A helical surface that mixes hydrophobic and charged side chains poses a double problem: a binder must cover the greasy groups without leaving the charges cut off from both water and partners. Here the surface belonged to a bacterial response regulatory domain-containing protein, and the binder was an antibody Fv. All structures and outcomes were predictions, with no affinity measurements behind them.

Target sequence: MSAPTILVTDDDEAIREVVQMTLEIIAGWSVLTAASGAEAVEVARAHQPDAVLMDMMMPGMNGLEATAALAADETTRHIPVVLLTAKAQVDDAPGVRGVIAKPFAARELPAQMAELLGWPAP

Starting design: VH: QVQLVQSGAEVKKPGSSVKVSCKASGYTSKYALYHWVRQAPGQGLEWMGIIVPFLDYSYYNQRFKGRVTITADESTSTAYMELSSLRSEDTAVYYCARNELIGMYLEYWGQGTLVTVSS VL: DIVMTQTPLSLSVTPGQPASISCRSSQSLLDPNGIERLHWYLQKPGQSPQLLIYKVSNRFSGVPDRFSGSGSGTDFTLKISRVEAEDVGVYYCMQSRPPTVTFGQGTKLEIK

The predicted pose of the binder on its target:
Amino acid sequence: MSAPTILVTDDDEAIREVVQMTLEIIAGWSVLTAASGAEAVEVARAHQPDAVLMDMMMPGMNGLEATAALAADETTRHIPVVLLTAKAQVDDAPGVRGVIAKPFAARELPAQMAELLGWPAP
Amino acid sequence: QVQLVQSGAEVKKPGSSVKVSCKASGYTSKYALYHWVRQAPGQGLEWMGIIVPFLDYSYYNQRFKGRVTITADESTSTAYMELSSLRSEDTAVYYCARNELIGMYLEYWGQGTLVTVSS
Amino acid sequence: DIVMTQTPLSLSVTPGQPASISCRSSQSLLDPNGIERLHWYLQKPGQSPQLLIYKVSNRFSGVPDRFSGSGSGTDFTLKISRVEAEDVGVYYCMQSRPPTVTFGQGTKLEIK
Repeated sequence: MSAPTILVTDDDEAIREVVQMTLEIIAGWSVLTAASGAEAVEVARAHQPDAVLMDMMMPGMNGLEATAALAADETTRHIPVVLLTAKAQVDDAPGVRGVIAKPFAARELPAQMAELLGWPAP
Repeated sequence: QVQLVQSGAEVKKPGSSVKVSCKASGYTSKYALYHWVRQAPGQGLEWMGIIVPFLDYSYYNQRFKGRVTITADESTSTAYMELSSLRSEDTAVYYCARNELIGMYLEYWGQGTLVTVSS
Repeated sequence: DIVMTQTPLSLSVTPGQPASISCRSSQSLLDPNGIERLHWYLQKPGQSPQLLIYKVSNRFSGVPDRFSGSGSGTDFTLKISRVEAEDVGVYYCMQSRPPTVTFGQGTKLEIK
């Protein structure tokens, strides 16, 4: 069984790198990255990740808009999205599997994602 | 730039333990991580393990079969490597290395610590 | 475990001539983002190793531009366009696909 692939989307390069390292080291997952909502949609279509961790606040296409775009496309609507946000009241939006609050503890992130996604604990 | 200063050379008997320290100074990132690498006389580099302090996570080369423990104290910017049940083949120079950018490549290296194991 | 194999293990070069060192991995080093975690180090006589090139082709700060790296997948190359006396030492390739790190055996470069 190959490790799952997560698409991590955040416009902040430092956050993106910390999250990637955390998921790779702690969980052994494969990580794709995107720096914008538009890039996330493009990468998800092309690479078909097993899940998306989507930052909410991004310039241009924000996380909810990107999630809606993924949900509208037949080739990506099956991909669960976990939002990373300071706002607790976005988890009932179409296409959102769950929400992880900011600020987050990096070391707890893989377990939080696995629980929301229904995956084995890493 | 980052400087890594390691503790001094040690002479140990077989069956004992050694603990080597590695203190970082200069500009340091809260996301930095440490590796330990050793080099037996006339031999190549052998990776021993990693610590990622901001994740409270360590991972070890299985060739050491639980004999190695790597720790860090973030308040002093110091990493430690302890190797137990020493054997003569553990005679080597032990290096610490630190990565300031998240990419698991070894940007900065300490000066090395010679550990000699002899009866 | 990813095994890293360097060739040649020893190299004797006339000053001013080029040098080339090969590194082959037992598995692809390409990650899903198209990044290959293959790096090169130089250990000069009596010194600690020092980073030369990271992620296949990126020269580390202060490394002369006569050093270059290339390759993909399982096959990687370090080139020195004109060898100088200060380039003497042992060159190592290294893979760092998490969570492990593996070094090649080393290539000793000497001036003849």

Numbering runs sequentially along each chain. Antibody residues are marked heavy or light, and unmarked residues are the target's. The starting design served as the first lead.

The first variant combined heavy Val52Tyr, heavy Ile102Leu and light Arg37Ala. The valine had grazed Met21 and Ile25, the isoleucine had rested on Glu17 and Met21, and the arginine had formed a salt bridge with Glu24. Predicted affinity was about the same, so the current lead stayed. The tyrosine pressed against Met21 and Ile25 and the leucine added Val18, perhaps offsetting losses that included the salt bridge.

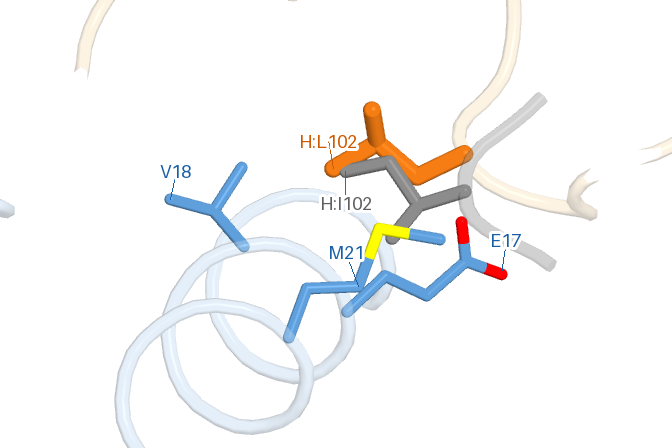
Heavy Ile102Leu is shown with the old side chain in gray, the new one in orange, and target Glu17, Val18 and Met21 in blue. Each close-up shows one of several predicted models, with close polar atoms joined by dashes; the description keeps to bonds found in a majority of the models.

Heavy Asp56Gln, heavy Tyr57Met and light Asn33Ser came next. The aspartate had paired with Arg107, the tyrosine had hydrogen-bonded to the Ile25 backbone, and the asparagine had done likewise with the backbone of Val31 and Thr33 in a target strand. This variant ranked far worse and gave no reliable pose. Loss of polar anchors was a plausible cause, though no single mutation could be blamed.

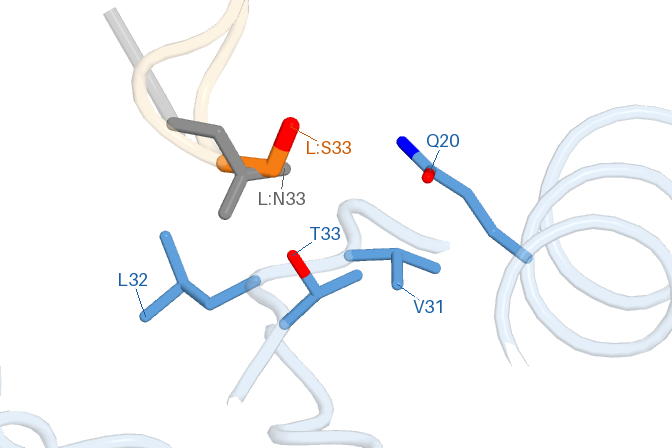
Light Asn33Ser is shown beside target Val31, Leu32 and Thr33.

Another variant joined light Asn33Ser, at the strand contact, to heavy Tyr31Met and heavy Val52Asp. The tyrosine had leaned on Val18, and the valine had lain near Met21 and Ile25. The combination was predicted to impair binding severely. Its placement was uncertain, but a charge beside hydrophobic residues and a shorter hydrogen-bonding group could both have been costly.

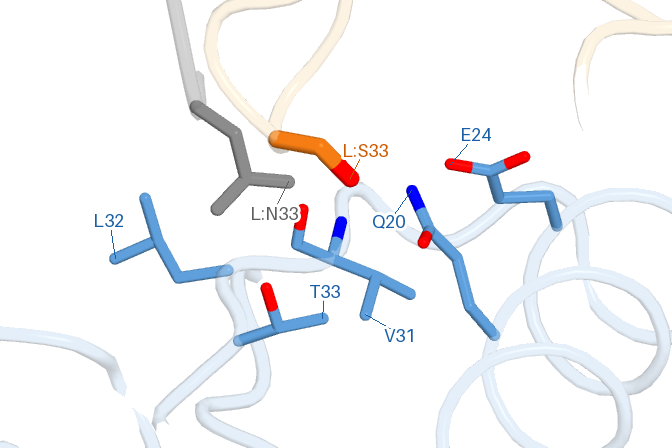
Light Asn33Ser is laid onto the lead's pose near target Val31, Leu32 and Thr33.

Heavy Tyr31Thr alone altered the CDR-H1 contact with Val18. The ranking hardly moved, and the mutation was not kept. Threonine still reached Val18, suggesting that this contact did not require an aromatic ring.

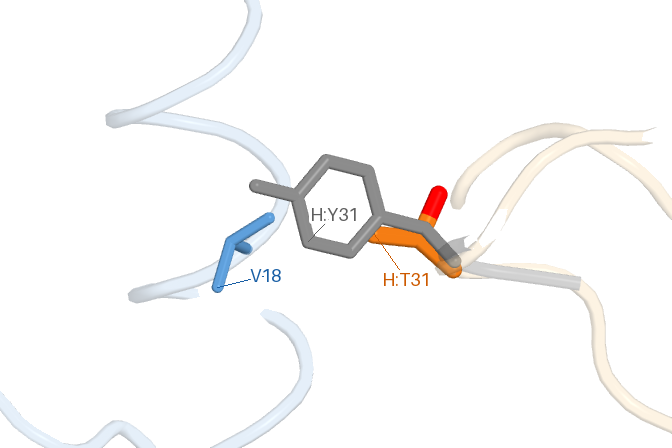
Heavy Tyr31Thr is shown with target Val18.

Heavy Tyr31His, heavy Ile102Val and light Pro98His changed residues that had touched, respectively, Val18, the Glu17 and Met21 pair, and Glu24. The result was a much poorer predicted binder. Valine may have covered Met21 less well, but without a dependable pose the cause remained open.

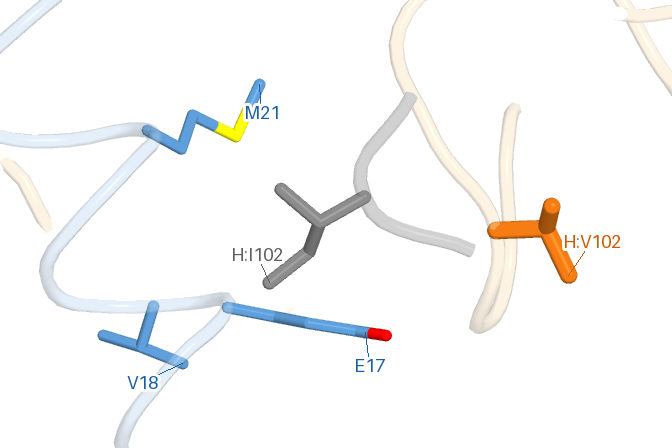
Heavy Ile102Val is overlaid on the lead's pose by target Glu17, Val18 and Met21.

Heavy Leu55Phe, heavy Asp56Pro and light Arg37Pro followed. The leucine had nestled among Thr22, Ile26, Ala106 and Arg107, while the other two had supplied salt bridges to Arg107 and Glu24. Predicted affinity was lower, and the complex could not be modelled with confidence. Prolines could preserve neither charge pair and may also have distorted the loops.

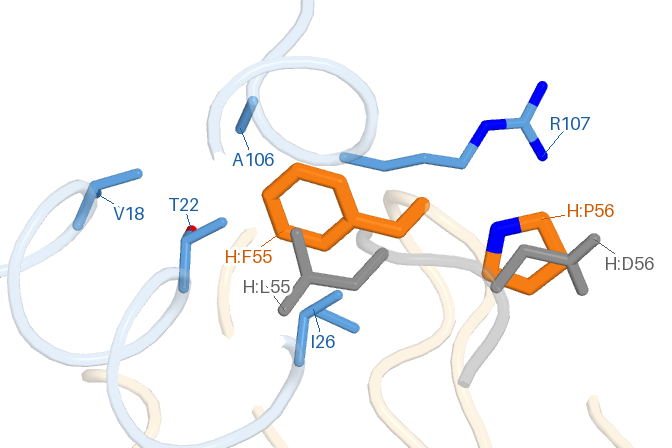
Heavy Leu55Phe and Asp56Pro are laid onto the lead's pose near target Thr22, Ile26, Ala106 and Arg107.

Heavy Tyr31Phe, heavy Asp56Gly and light Asn33Phe replaced the partners of Val18, Arg107 and the strand backbone. This design was expected to be a far weaker binder. No trustworthy pose emerged, but glycine lacks a charge and a phenyl ring cannot replace an amide's hydrogen bonds, which might explain the decline.

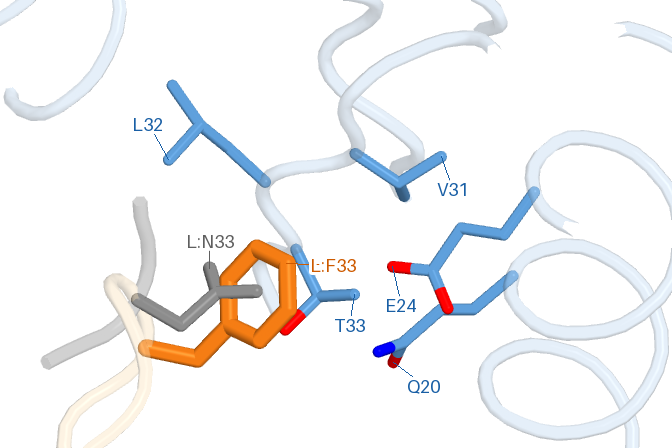
Light Asn33Phe appears with target Val31, Leu32 and Thr33.

Heavy Leu33Asp put a carboxylate where leucine had lain against Met21. It was predicted to improve binding, and the variant became the current lead. The aspartate itself made no lasting target contact. Heavy Phe54 left Met21 and gained Ala106, heavy Leu101 gained Ala14 and Glu17, and light Arg37 exchanged Glu24 for Glu17. The benefit therefore seemed indirect, arising as neighboring loops settled differently.

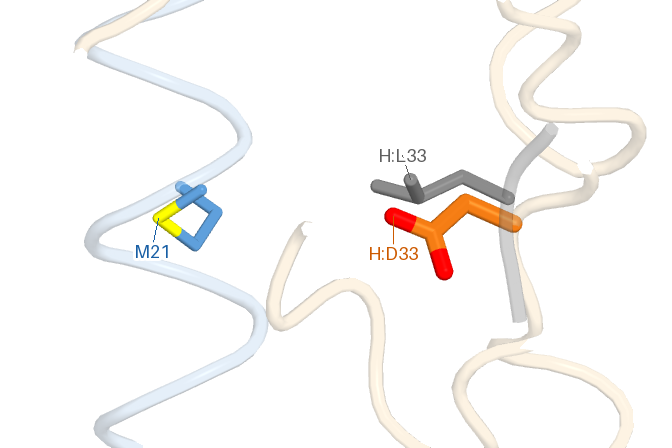
Heavy Leu33Asp is shown with target Met21.

Heavy Tyr57Val, light Asn33Thr and light Arg37Lys were made on this background. The tyrosine had covered Ile25 and Ile26, the asparagine had held the strand, and the arginine had contacted Glu17 and Met21. The variant ranked far worse, with no convincing pose. The smaller side chains may have failed to reach their partners.

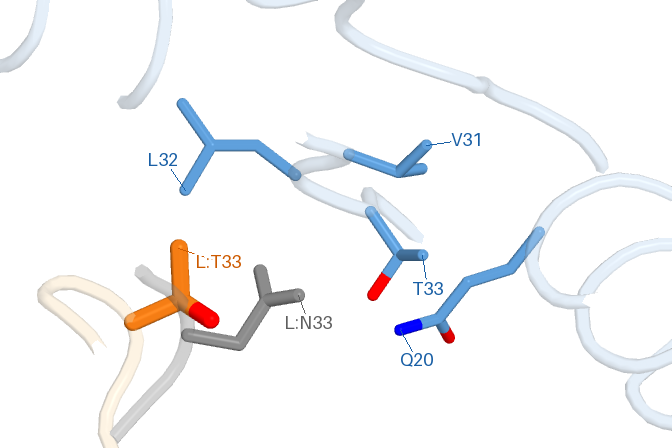
Light Asn33Thr is superimposed on the lead's pose beside target Val31, Leu32 and Thr33.

Heavy Ser29Phe, heavy Leu101Asn and heavy Ile102Leu were tested together. The serine had made no stable contact, the leucine had touched Ala14, Glu17 and Val18, and the isoleucine had met Val18, Met21 and Ile25. Predicted affinity was much lower. The pose shifted, leaving the new phenylalanine and asparagine without steady partners and the new leucine on Glu17 and Met21. Reduced hydrophobic coverage by CDR-H3 probably contributed.

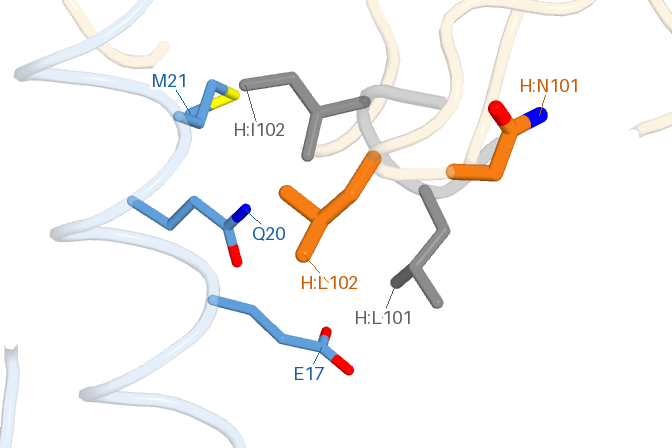
Heavy Ile102Leu and Leu101Asn are shown near target Glu17, Gln20 and Met21, with the old binder laid onto the new pose.

Heavy Ala32Tyr, light Leu30Gln and light Glu36Asn changed three residues without persistent target contacts. This was a better predicted binder, and all three mutations were carried forward. None engaged the target steadily, but light Asp31 gained a hydrogen bond to Gln20, while heavy Leu101 lost Glu17. Altered loop support was a possible reason, although the individual contributions could not be separated.

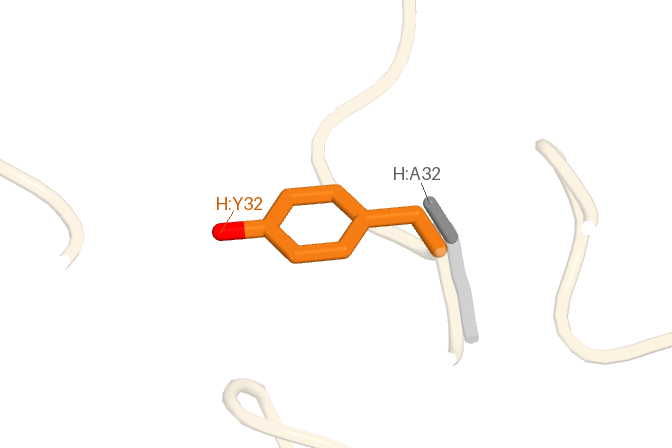
Heavy Ala32Tyr is shown with no target residue close enough to draw.

Light Asn33Leu exchanged the amide bonded to the Val31 and Thr33 backbone for a hydrocarbon of similar size. It ranked far worse than the current lead. Leucine kept Leu32 and touched His47, but the backbone hydrogen bonds vanished, as did the light chain's links to Gln20 and Glu17. This single mutation implied that the amide's polar bonds mattered more than its bulk.

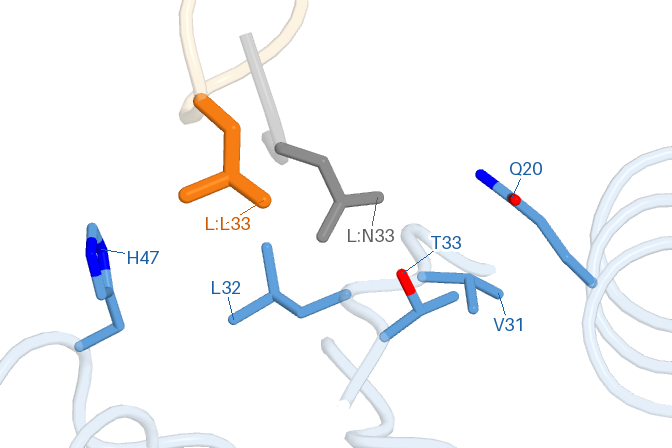
Light Asn33Leu is shown among target Val31, Leu32, Thr33 and His47.

Heavy Tyr31Asp, heavy Leu101Asn and heavy Ile102Leu altered three residues that had all touched Val18. The variant was expected to be a weaker binder. Aspartate retained that contact, but asparagine only brushed Glu17 and Val18, and leucine held Met21 alone. Thinner CDR-H3 packing again offered a likely explanation.

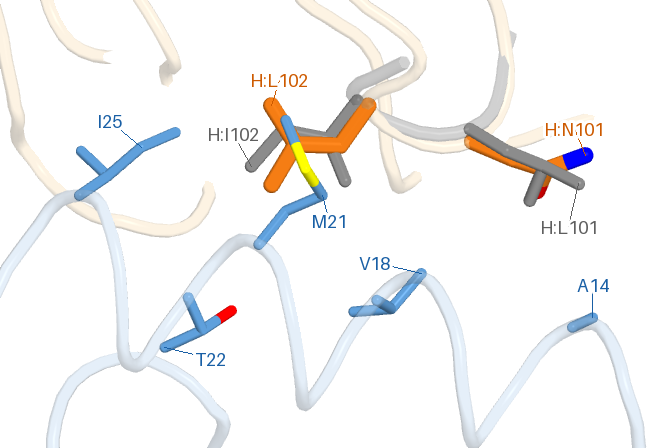
Heavy Ile102Leu and Leu101Asn appear with target Ala14, Val18, Met21 and Ile25.

Heavy Ser58Ala, heavy Gly103Thr and light Arg97Ser were then combined. The glycine had skimmed Glu17 and Met21, while the other two had lacked steady contacts. Predicted affinity was higher, making this the current lead. Threonine merely grazed Glu17, but light Pro32 gained Val31, and light Arg37 left Glu17 and Met21 to pair with Glu24. The mutated residues' own contacts did not explain the gain.

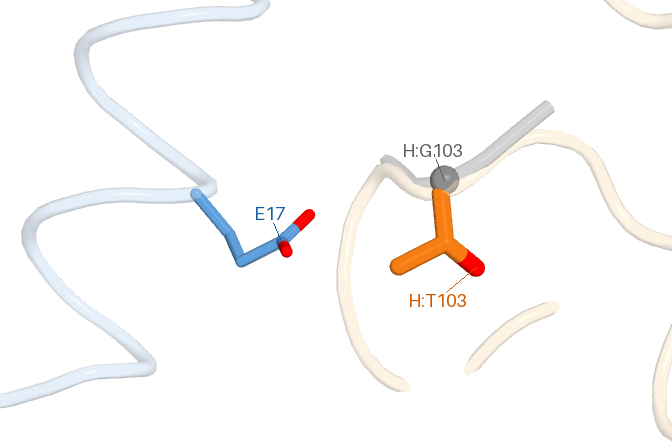
Heavy Gly103Thr is shown beside target Glu17.

This design was the best overall and ranked far better than the start, with a confidently modelled interface. It carried heavy Ala32Tyr, Leu33Asp, Ser58Ala and Gly103Thr, together with light Leu30Gln, Glu36Asn and Arg97Ser.

Final design: VH: QVQLVQSGAEVKKPGSSVKVSCKASGYTSKYYDYHWVRQAPGQGLEWMGIIVPFLDYAYYNQRFKGRVTITADESTSTAYMELSSLRSEDTAVYYCARNELITMYLEYWGQGTLVTVSS VL: DIVMTQTPLSLSVTPGQPASISCRSSQSLQDPNGINRLHWYLQKPGQSPQLLIYKVSNRFSGVPDRFSGSGSGTDFTLKISRVEAEDVGVYYCMQSSPPTVTFGQGTKLEIK

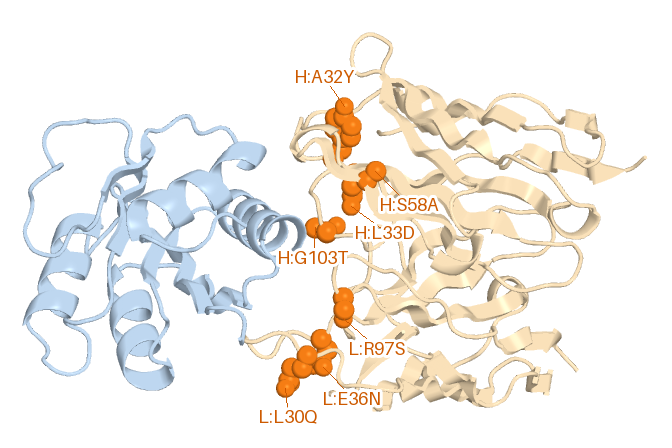
The final complex is shown with the target in pale blue, the binder in pale orange, and side chains that differ from the start as orange spheres.

The predictions favored hydrophobic heavy-chain residues over the target's helices. Heavy Leu101, Ile102 and Met104 covered the patch around Val18 and Met21, while heavy Phe54, Leu55 and Tyr57 extended the coverage to Ile26, Ala106 and Arg107. Heavy position 31 accepted either tyrosine or threonine.

From the light chain, they favored polar partners: light Asn33 for the strand backbone, light Asp31 for Gln20, and positively charged light Arg37 and Lys55 for Glu24 and Glu17, respectively. They argued against replacing light Asn33, or combining asparagine at heavy 101 with leucine at heavy 102. The preferred designs kept those anchors and differed at nearby positions whose new side chains made little direct contact with the target.